Refining a Minibinder Against an Ammonifex Nucleotidyltransferase Domain

The target was a nucleotidyltransferase domain-containing protein from Ammonifex, and the binder was a helical protein of 72 residues.

Target sequence: MRVAWKEDKRRKRLLLKELKRIISFCPRLKFKKLYVFGSLVRDEVTAGSDLDLLAVQETELPWLERLEVFFREVQPRVAIDILIYTPEELAELASSRDFVRRILEEGRLVYEEKPEGRS

Starting binder: QEDEVRRLINELLQFLFSEEGRKNRKPARRLYQELKRFIREFEKDGDGDYARLLRRLREYYRRYRKRFEQQQ

In silico complex, binder last:
Amino acid sequence: MRVAWKEDKRRKRLLLKELKRIISFCPRLKFKKLYVFGSLVRDEVTAGSDLDLLAVQETELPWLERLEVFFREVQPRVAIDILIYTPEELAELASSRDFVRRILEEGRLVYEEKPEGRS
Amino acid sequence: QEDEVRRLINELLQFLFSEEGRKNRKPARRLYQELKRFIREFEKDGDGDYARLLRRLREYYRRYRKRFEQQQ
């Protein structure tokens, strides 16, 4: 029990550290938004937990190639589960897929692109 | 089943671009191109049978591991 708590807390810190690193890639990757969901949001991280992410990206790439770019550029240091949708795809999937709708309802927005020319 | 497809694809891509995948770039790249063609064809069919897609993705994963071991 106590050893499991220490390993779970260590895993949570590792996931948060990796999340912070991935957020720094968002401008380069041209992500408009990044949500975290799953065990990290529910505060249920265990030693085997993945980092669960949903990104919004304006892109003409097919969905598989969006993932290819992400993994090539970021090379995550933890097991990760990421979805990358366009705004249009996300709107459609949120209305038609319980899984996506729940991510948007229960997830936490951790990055949002700032409009260019704020001044 | 959709969740399983998504997770397997993430797992395959993370592995392909890992240090181990980079050691065998030519076989990994070839399998990735096969995966891309398969998914493209599956999407054109539009049948939405994720159980079929999942079975085929698992087959590609087994083939990739076998080819990787043979190239070692």

The site on the target comprised a helical face (W63, L64, E65, L67, E68, F71, R72), a loop (Q75 to A79), a strand (I80 to L83), and nearby R97 and F99. The binder met it mainly with helices 1 and 3. All structures and outcomes here reflect a computer model's view of the interface, not laboratory measurements. Each round made substitutions in the baseline, the best binder so far, and was compared with it.

1. The round tested D3E+Q14H+F17Y in helix 1. D3 had rested on target F99, Q14 on target F71 with hydrogen bonds to the V78 and I80 backbone, and F17 on target E68, F71 and R72. The variant was predicted to bind more weakly and was dropped. The pose shifted, H14 bonded to the target's P76 backbone instead, and binder Y17 and Y32 both lacked contact with E68. The shift may explain the loss, but no single substitution could be blamed.

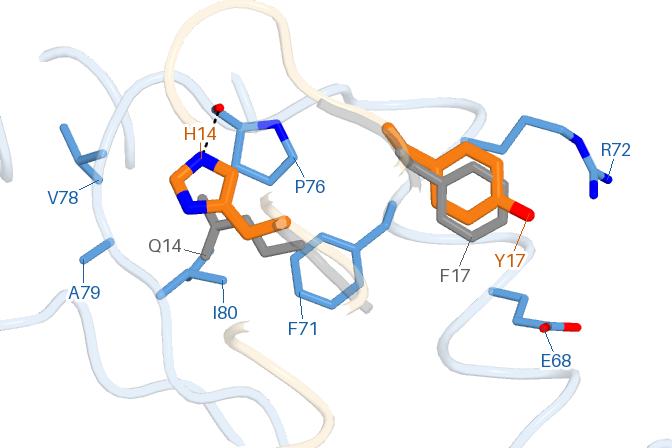
Q14H and F17Y near target E68, F71, R72 and P76, with old side chains gray, new ones orange and target residues blue. These views use one predicted model apiece and draw its polar contacts as dashes; a bond that most other predictions lack is treated as absent in the text.

2. E2D+K36I altered residues that had formed salt bridges, E2 with target R97 and K36 with target E65; K36 had also leaned on L64. The result was a predicted loss. The model could not place this binder reliably, so any explanation was tentative, though isoleucine cannot supply lysine's charge.

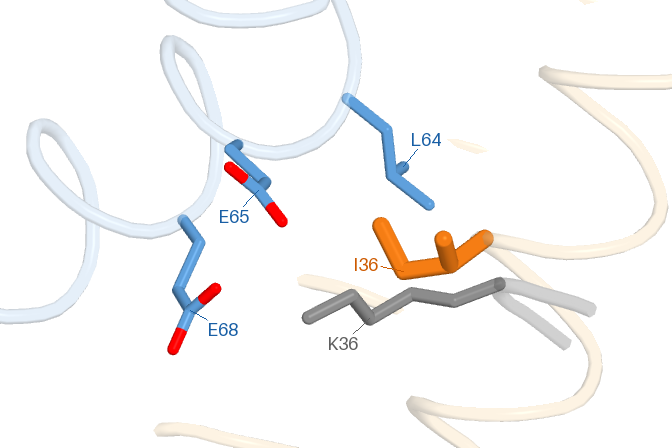
K36I, laid onto the earlier design's pose, near target L64, E65 and E68.

3. In R7K+Q14H+E43Q, R7 had formed a salt bridge with target D81, Q14 had bonded to the target backbone, and E43 to target W63. Predicted binding was essentially unchanged, so the baseline stayed. K7 touched D81 without bridging, H14 bonded to P76, Q43 made no lasting contact, and binder K36 lost its salt bridge. These polar links seemed dispensable or were offset.

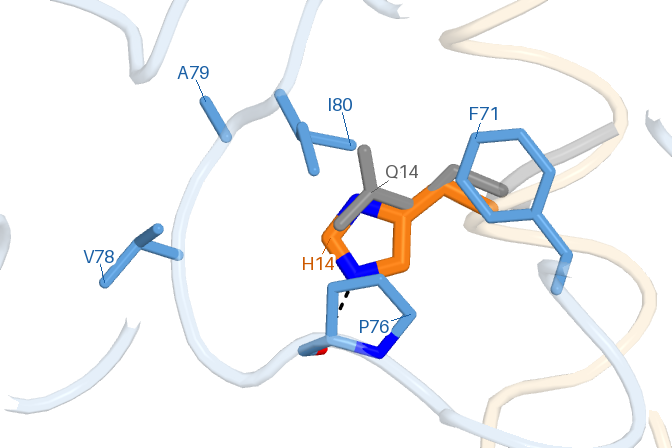
Q14H beside target F71, P76, V78 and I80.

4. I9V shortened a helix 1 side chain that lay against target W63. It came out level in the prediction and was not kept. Valine still reached the tryptophan, suggesting that the extra carbon added little.

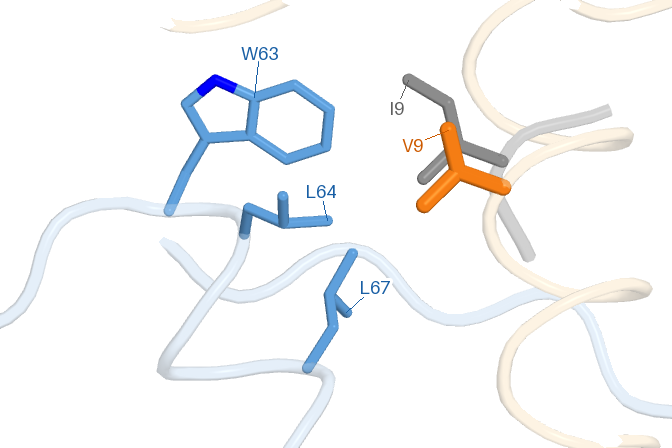
I9V with target W63, L64 and L67.

5. R6M+N10I changed the residues facing the target's strand. R6 had paired with target D81 and lain on L83 and F99, while N10 had touched target F71 and bonded to the I82 backbone. The pair was expected to reduce affinity. M6 turned to W63, I10 kept only F71, and binder K36 lost its salt bridge. Nonpolar side chains probably left the strand's charge and exposed backbone without partners.

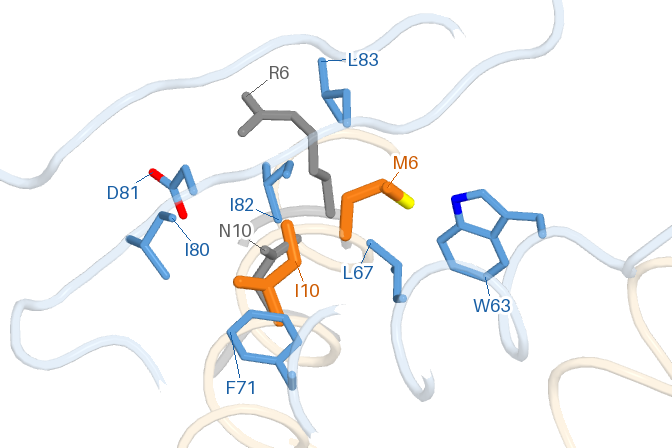
R6M and N10I near target W63, F71, D81 and I82.

6. E2D+Y50H combined a change at E2, the partner of target R97, with one at a helix 4 residue that had no stable target contact. Predicted affinity held steady, and neither was adopted. D2 only grazed R97, H50 stayed clear, and the bridge from binder K36 lapsed. Since E2D was tolerated here, K36I became the likelier cause of the loss in round 2.

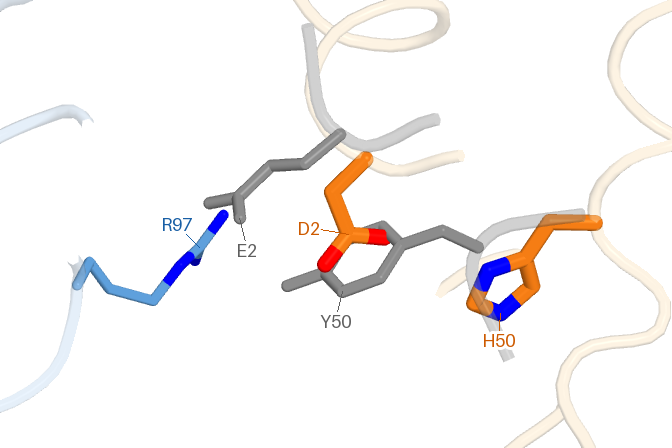
E2D and Y50H, with target R97.

7. R7K+F17Y+I39V made conservative swaps where R7 had bridged to target D81, F17 had covered target E68, F71 and R72, and I39 had met target W63 and L64. The combination was predicted to improve binding and became the baseline. Y17 kept the ring's packing and added a hydrogen bond to E68, V39 retained its partners, and K7 touched D81, although salt bridges at binder positions 7 and 36 were lost. The new hydroxyl bond, absent from the shifted pose of round 1, plausibly helped, but it was not tested alone.

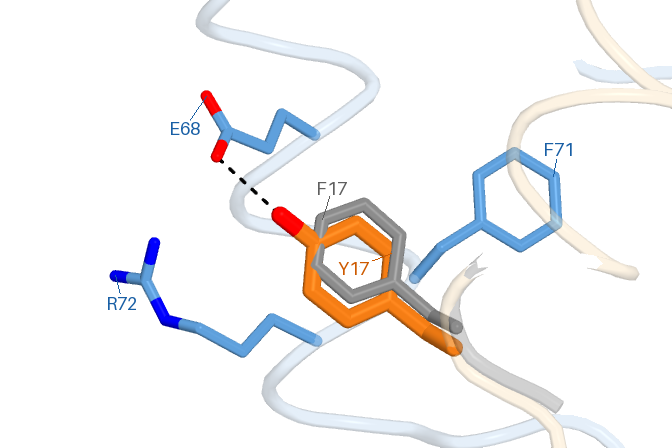
F17Y with target E68, F71 and R72.

8. Y17S+E43M replaced the hydrogen bond partners of target E68 and W63, respectively; Y17 had also covered F71 and R72. This variant came out behind in the prediction. S17 kept F71 and made a backbone hydrogen bond to target Q75, while M43 had no persistent contact. As losing the bond at position 43 had been tolerated in round 3, the missing ring was the stronger suspect.

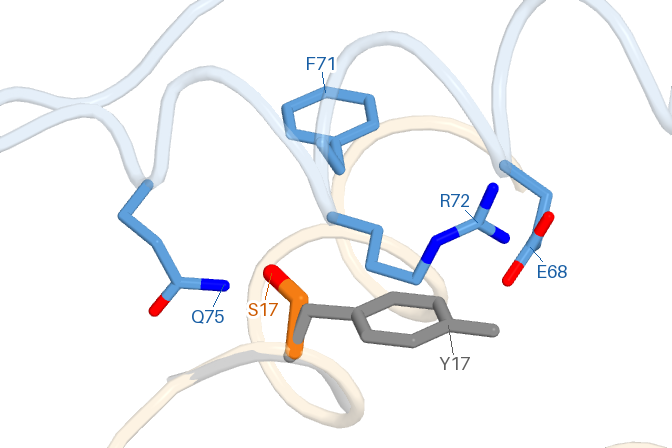
Y17S near target E68, F71, R72 and Q75.

9. L12I changed a helix 1 residue that made no regular contact with the target. It was expected to enhance affinity and was carried forward. I12 also stayed off the target, and binder Y32 lost its hydrogen bond to target E68. The contacts did not explain the gain, which may have come from packing within the binder.

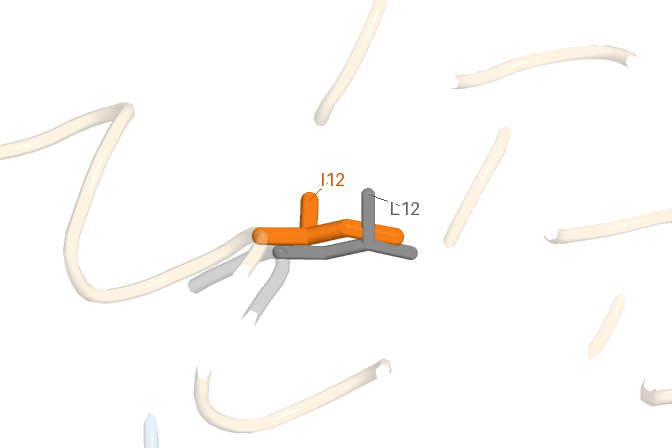
L12I, with no target residue close enough to be drawn.

10. E69A removed a charge from helix 4, away from the interface. Predicted binding barely moved, and the baseline stood. Alanine made no contact either, consistent with a position that mattered little for recognition.

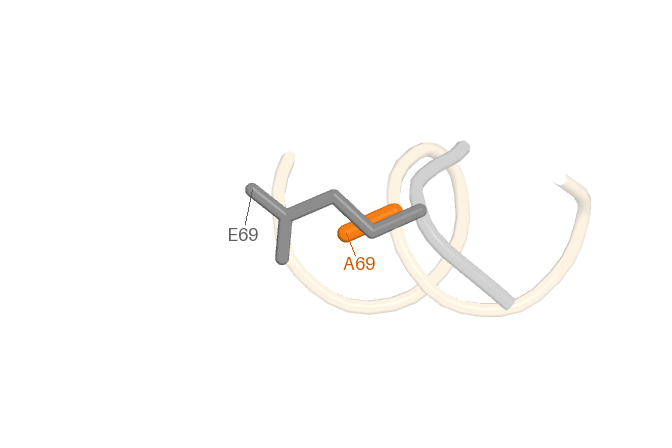
E69A, with no target residue within drawing range.

11. N10R+Y32W enlarged N10, which had met target F71 and the I82 backbone, and Y32, which had rested on target E68. A large predicted loss followed. R10 touched L67 and formed a salt bridge with D81, but the backbone bond vanished, and binder R6 and K7 lost their hold on D81. W32 lay on L64 and E68. The arginine probably displaced an existing network, though the tryptophan may have contributed.

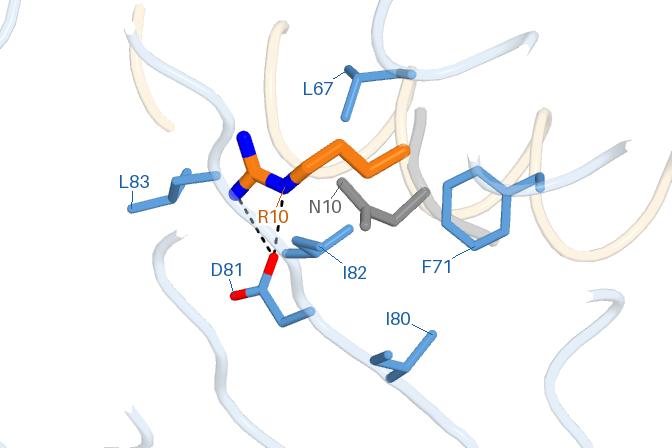
N10R among target L67, F71, D81 and I82.

12. K7E+V39K reversed a charge beside target D81 and charged a residue that had sat on target W63 and L64. The pair was predicted to impair binding severely. E7 put like charges close together. K39 bridged to target E65 but left W63, while binder L35 and K36 lost L64 and binder E43 lost its bond to W63. Repulsion and disrupted hydrophobic packing likely outweighed the new bridge.

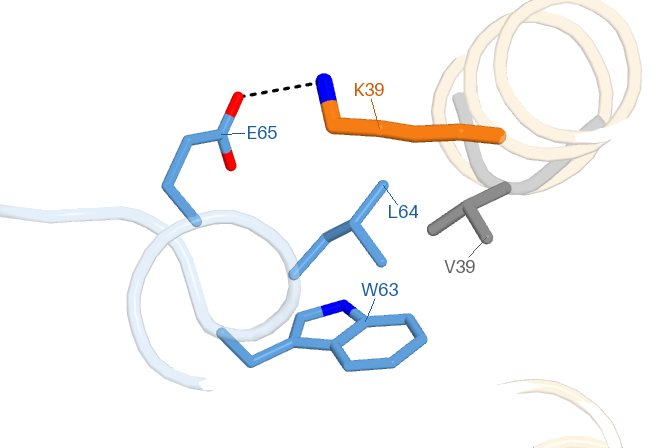
V39K with target W63, L64 and E65.

13. Q14H was tried alone. In this baseline, Q14 had touched target F71 and bonded to the backbone of P76, V78 and I80. The prediction showed no clear difference, so glutamine stayed. H14 lay against F71 and P76 and bonded only to P76, apparently trading hydrogen bonds for ring packing about evenly.

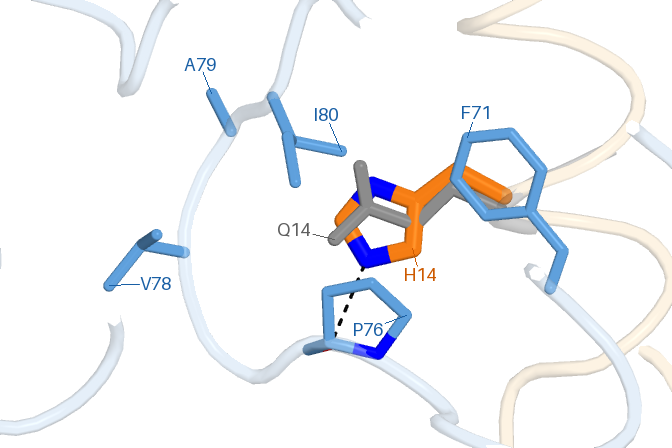
Q14H with target F71, P76, V78 and I80.

14. Y17T+Y32F+E43F changed Y17, which had spanned target E68, F71 and R72, along with Y32 on target E68 and E43 on target W63. The variant was predicted to bind far more weakly. T17 kept F71 and R72 and gained a backbone bond to Q75, but lost E68. F32 met L64 and E68, and F43 lay on W63. The added hydrophobic contact seemingly could not make up for the lost polar groups and the ring at position 17.

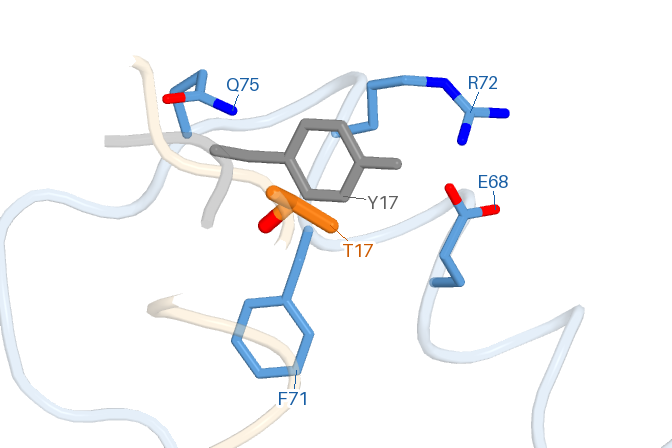
Y17T near target E68, F71, R72 and Q75.

15. Q14H+F38L paired the change at Q14, beside target F71 and the loop backbone, with one at a helix 3 residue lacking stable target contact. The pair came out ahead in the prediction and became the baseline. H14 behaved as in round 13, and L38 stayed off the target. Because Q14H alone had been neutral, the gain pointed to F38L or the combination, for reasons the contacts did not reveal.

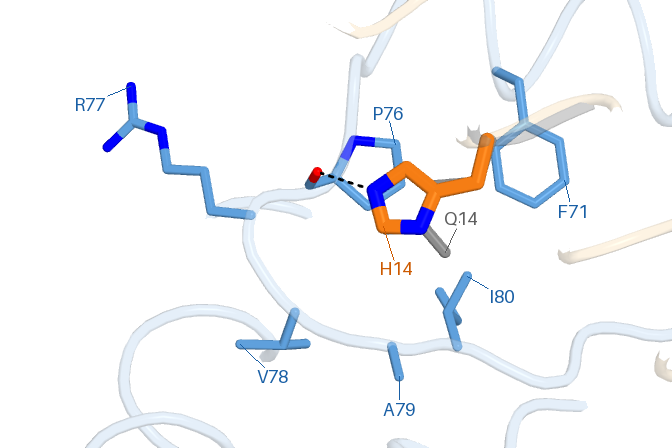
Q14H beside target F71 and the loop from P76 to A79.

16. In K7I+Y17N+V39K, K7 had touched target D81, Y17 target E68, F71 and R72, and V39 target W63 and L64. Affinity was expected to fall sharply. I7 hardly reached D81, N17 lost E68 while its backbone bonded to Q75, and K39 kept only W63. Binder Y32 also lost L64, and binder E43 its hydrogen bond. Weakening several parts of the interface together probably explained the size of the loss.

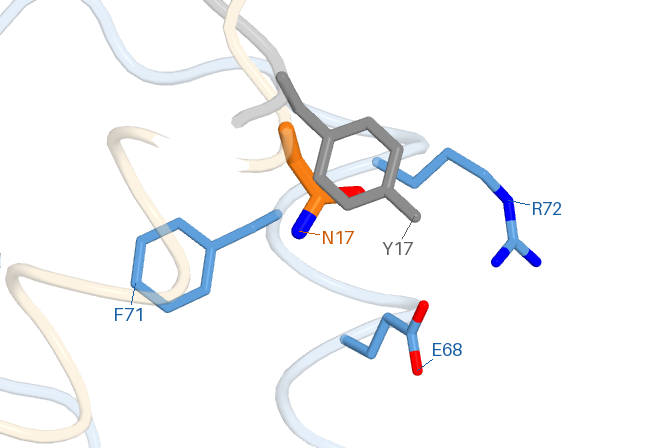
Y17N with target E68, F71 and R72.

17. Y32H+L35W+V39L reworked helix 3. All had touched target L64, with Y32 also on E68 and V39 on W63. The predicted loss was large. H32 bonded to E68 but left L64, W35 stayed on L64, and L39 lost W63. Binder K36 swung from target L64 and E65 to E68. Added bulk may have spoiled the close fit around L64.

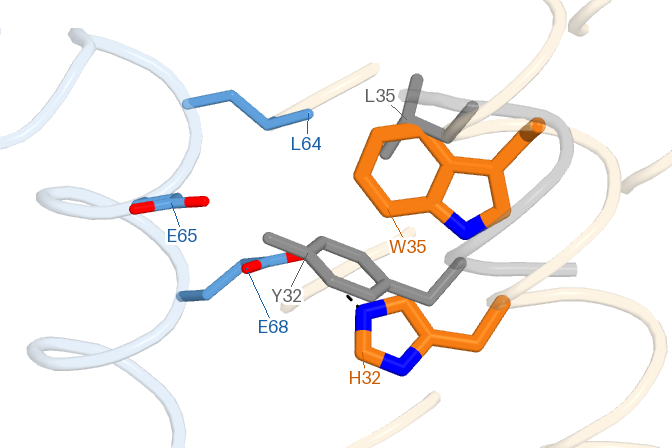
Y32H and L35W near target L64, E65 and E68.

18. K23R+R58Q changed residues in helices 2 and 4, neither in lasting contact with the target. Predicted binding stayed about the same, and the pair was not kept. The new side chains also stayed clear, which likely explained the indifference.

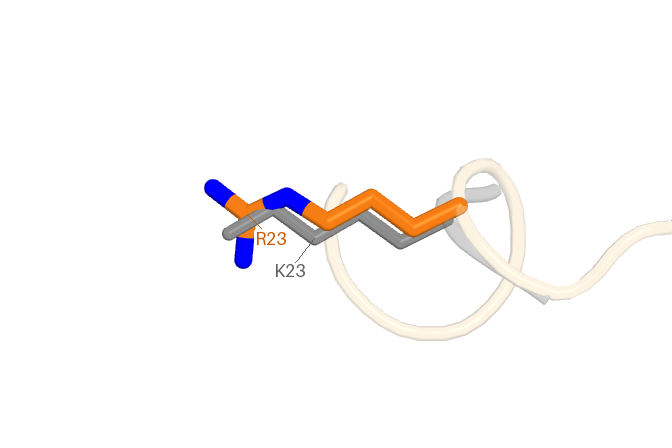
K23R, with no target residue near enough to be drawn.

The best design was the baseline from round 15, carrying R7K+L12I+Q14H+F17Y+F38L+I39V. It was predicted to bind far more tightly than the starting binder, and its interface was modelled with confidence.

Final binder: QEDEVRKLINEILHFLYSEEGRKNRKPARRLYQELKRLVREFEKDGDGDYARLLRRLREYYRRYRKRFEQQQ

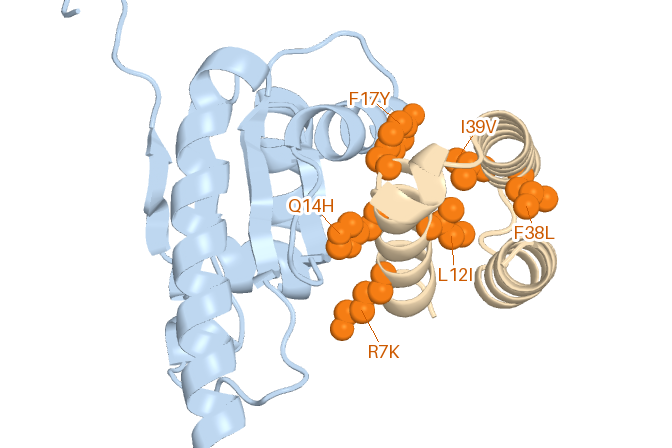
The final complex, with the target pale blue, the binder pale orange and side chains that differ from the start as orange spheres.

Along the target's strand, the predictions favored polar partners: binder R6 bridging to D81, a positive residue at position 7, and N10 bonding to the I82 backbone. Along the target's helix, they favored L13 against L67 and F71, and an aromatic ring at position 17, with tyrosine able to bond to E68. Position 14 accepted glutamine or histidine. Target W63 and L64 suited modest hydrophobic residues at binder positions 9, 35 and 39, flanked by Y32 and K36. The polar links from binder E2 and E43 appeared less essential, while I12 and L38 were favored without steady target contact.

The predictions disfavored designs with a negative charge beside target D81, nonpolar residues at binder positions 6 and 10, arginine at 10, a small residue at 17, lysine at 39, isoleucine at 36, or extra bulk around target L64. Each was tested alongside other substitutions, so its individual cost remained an inference.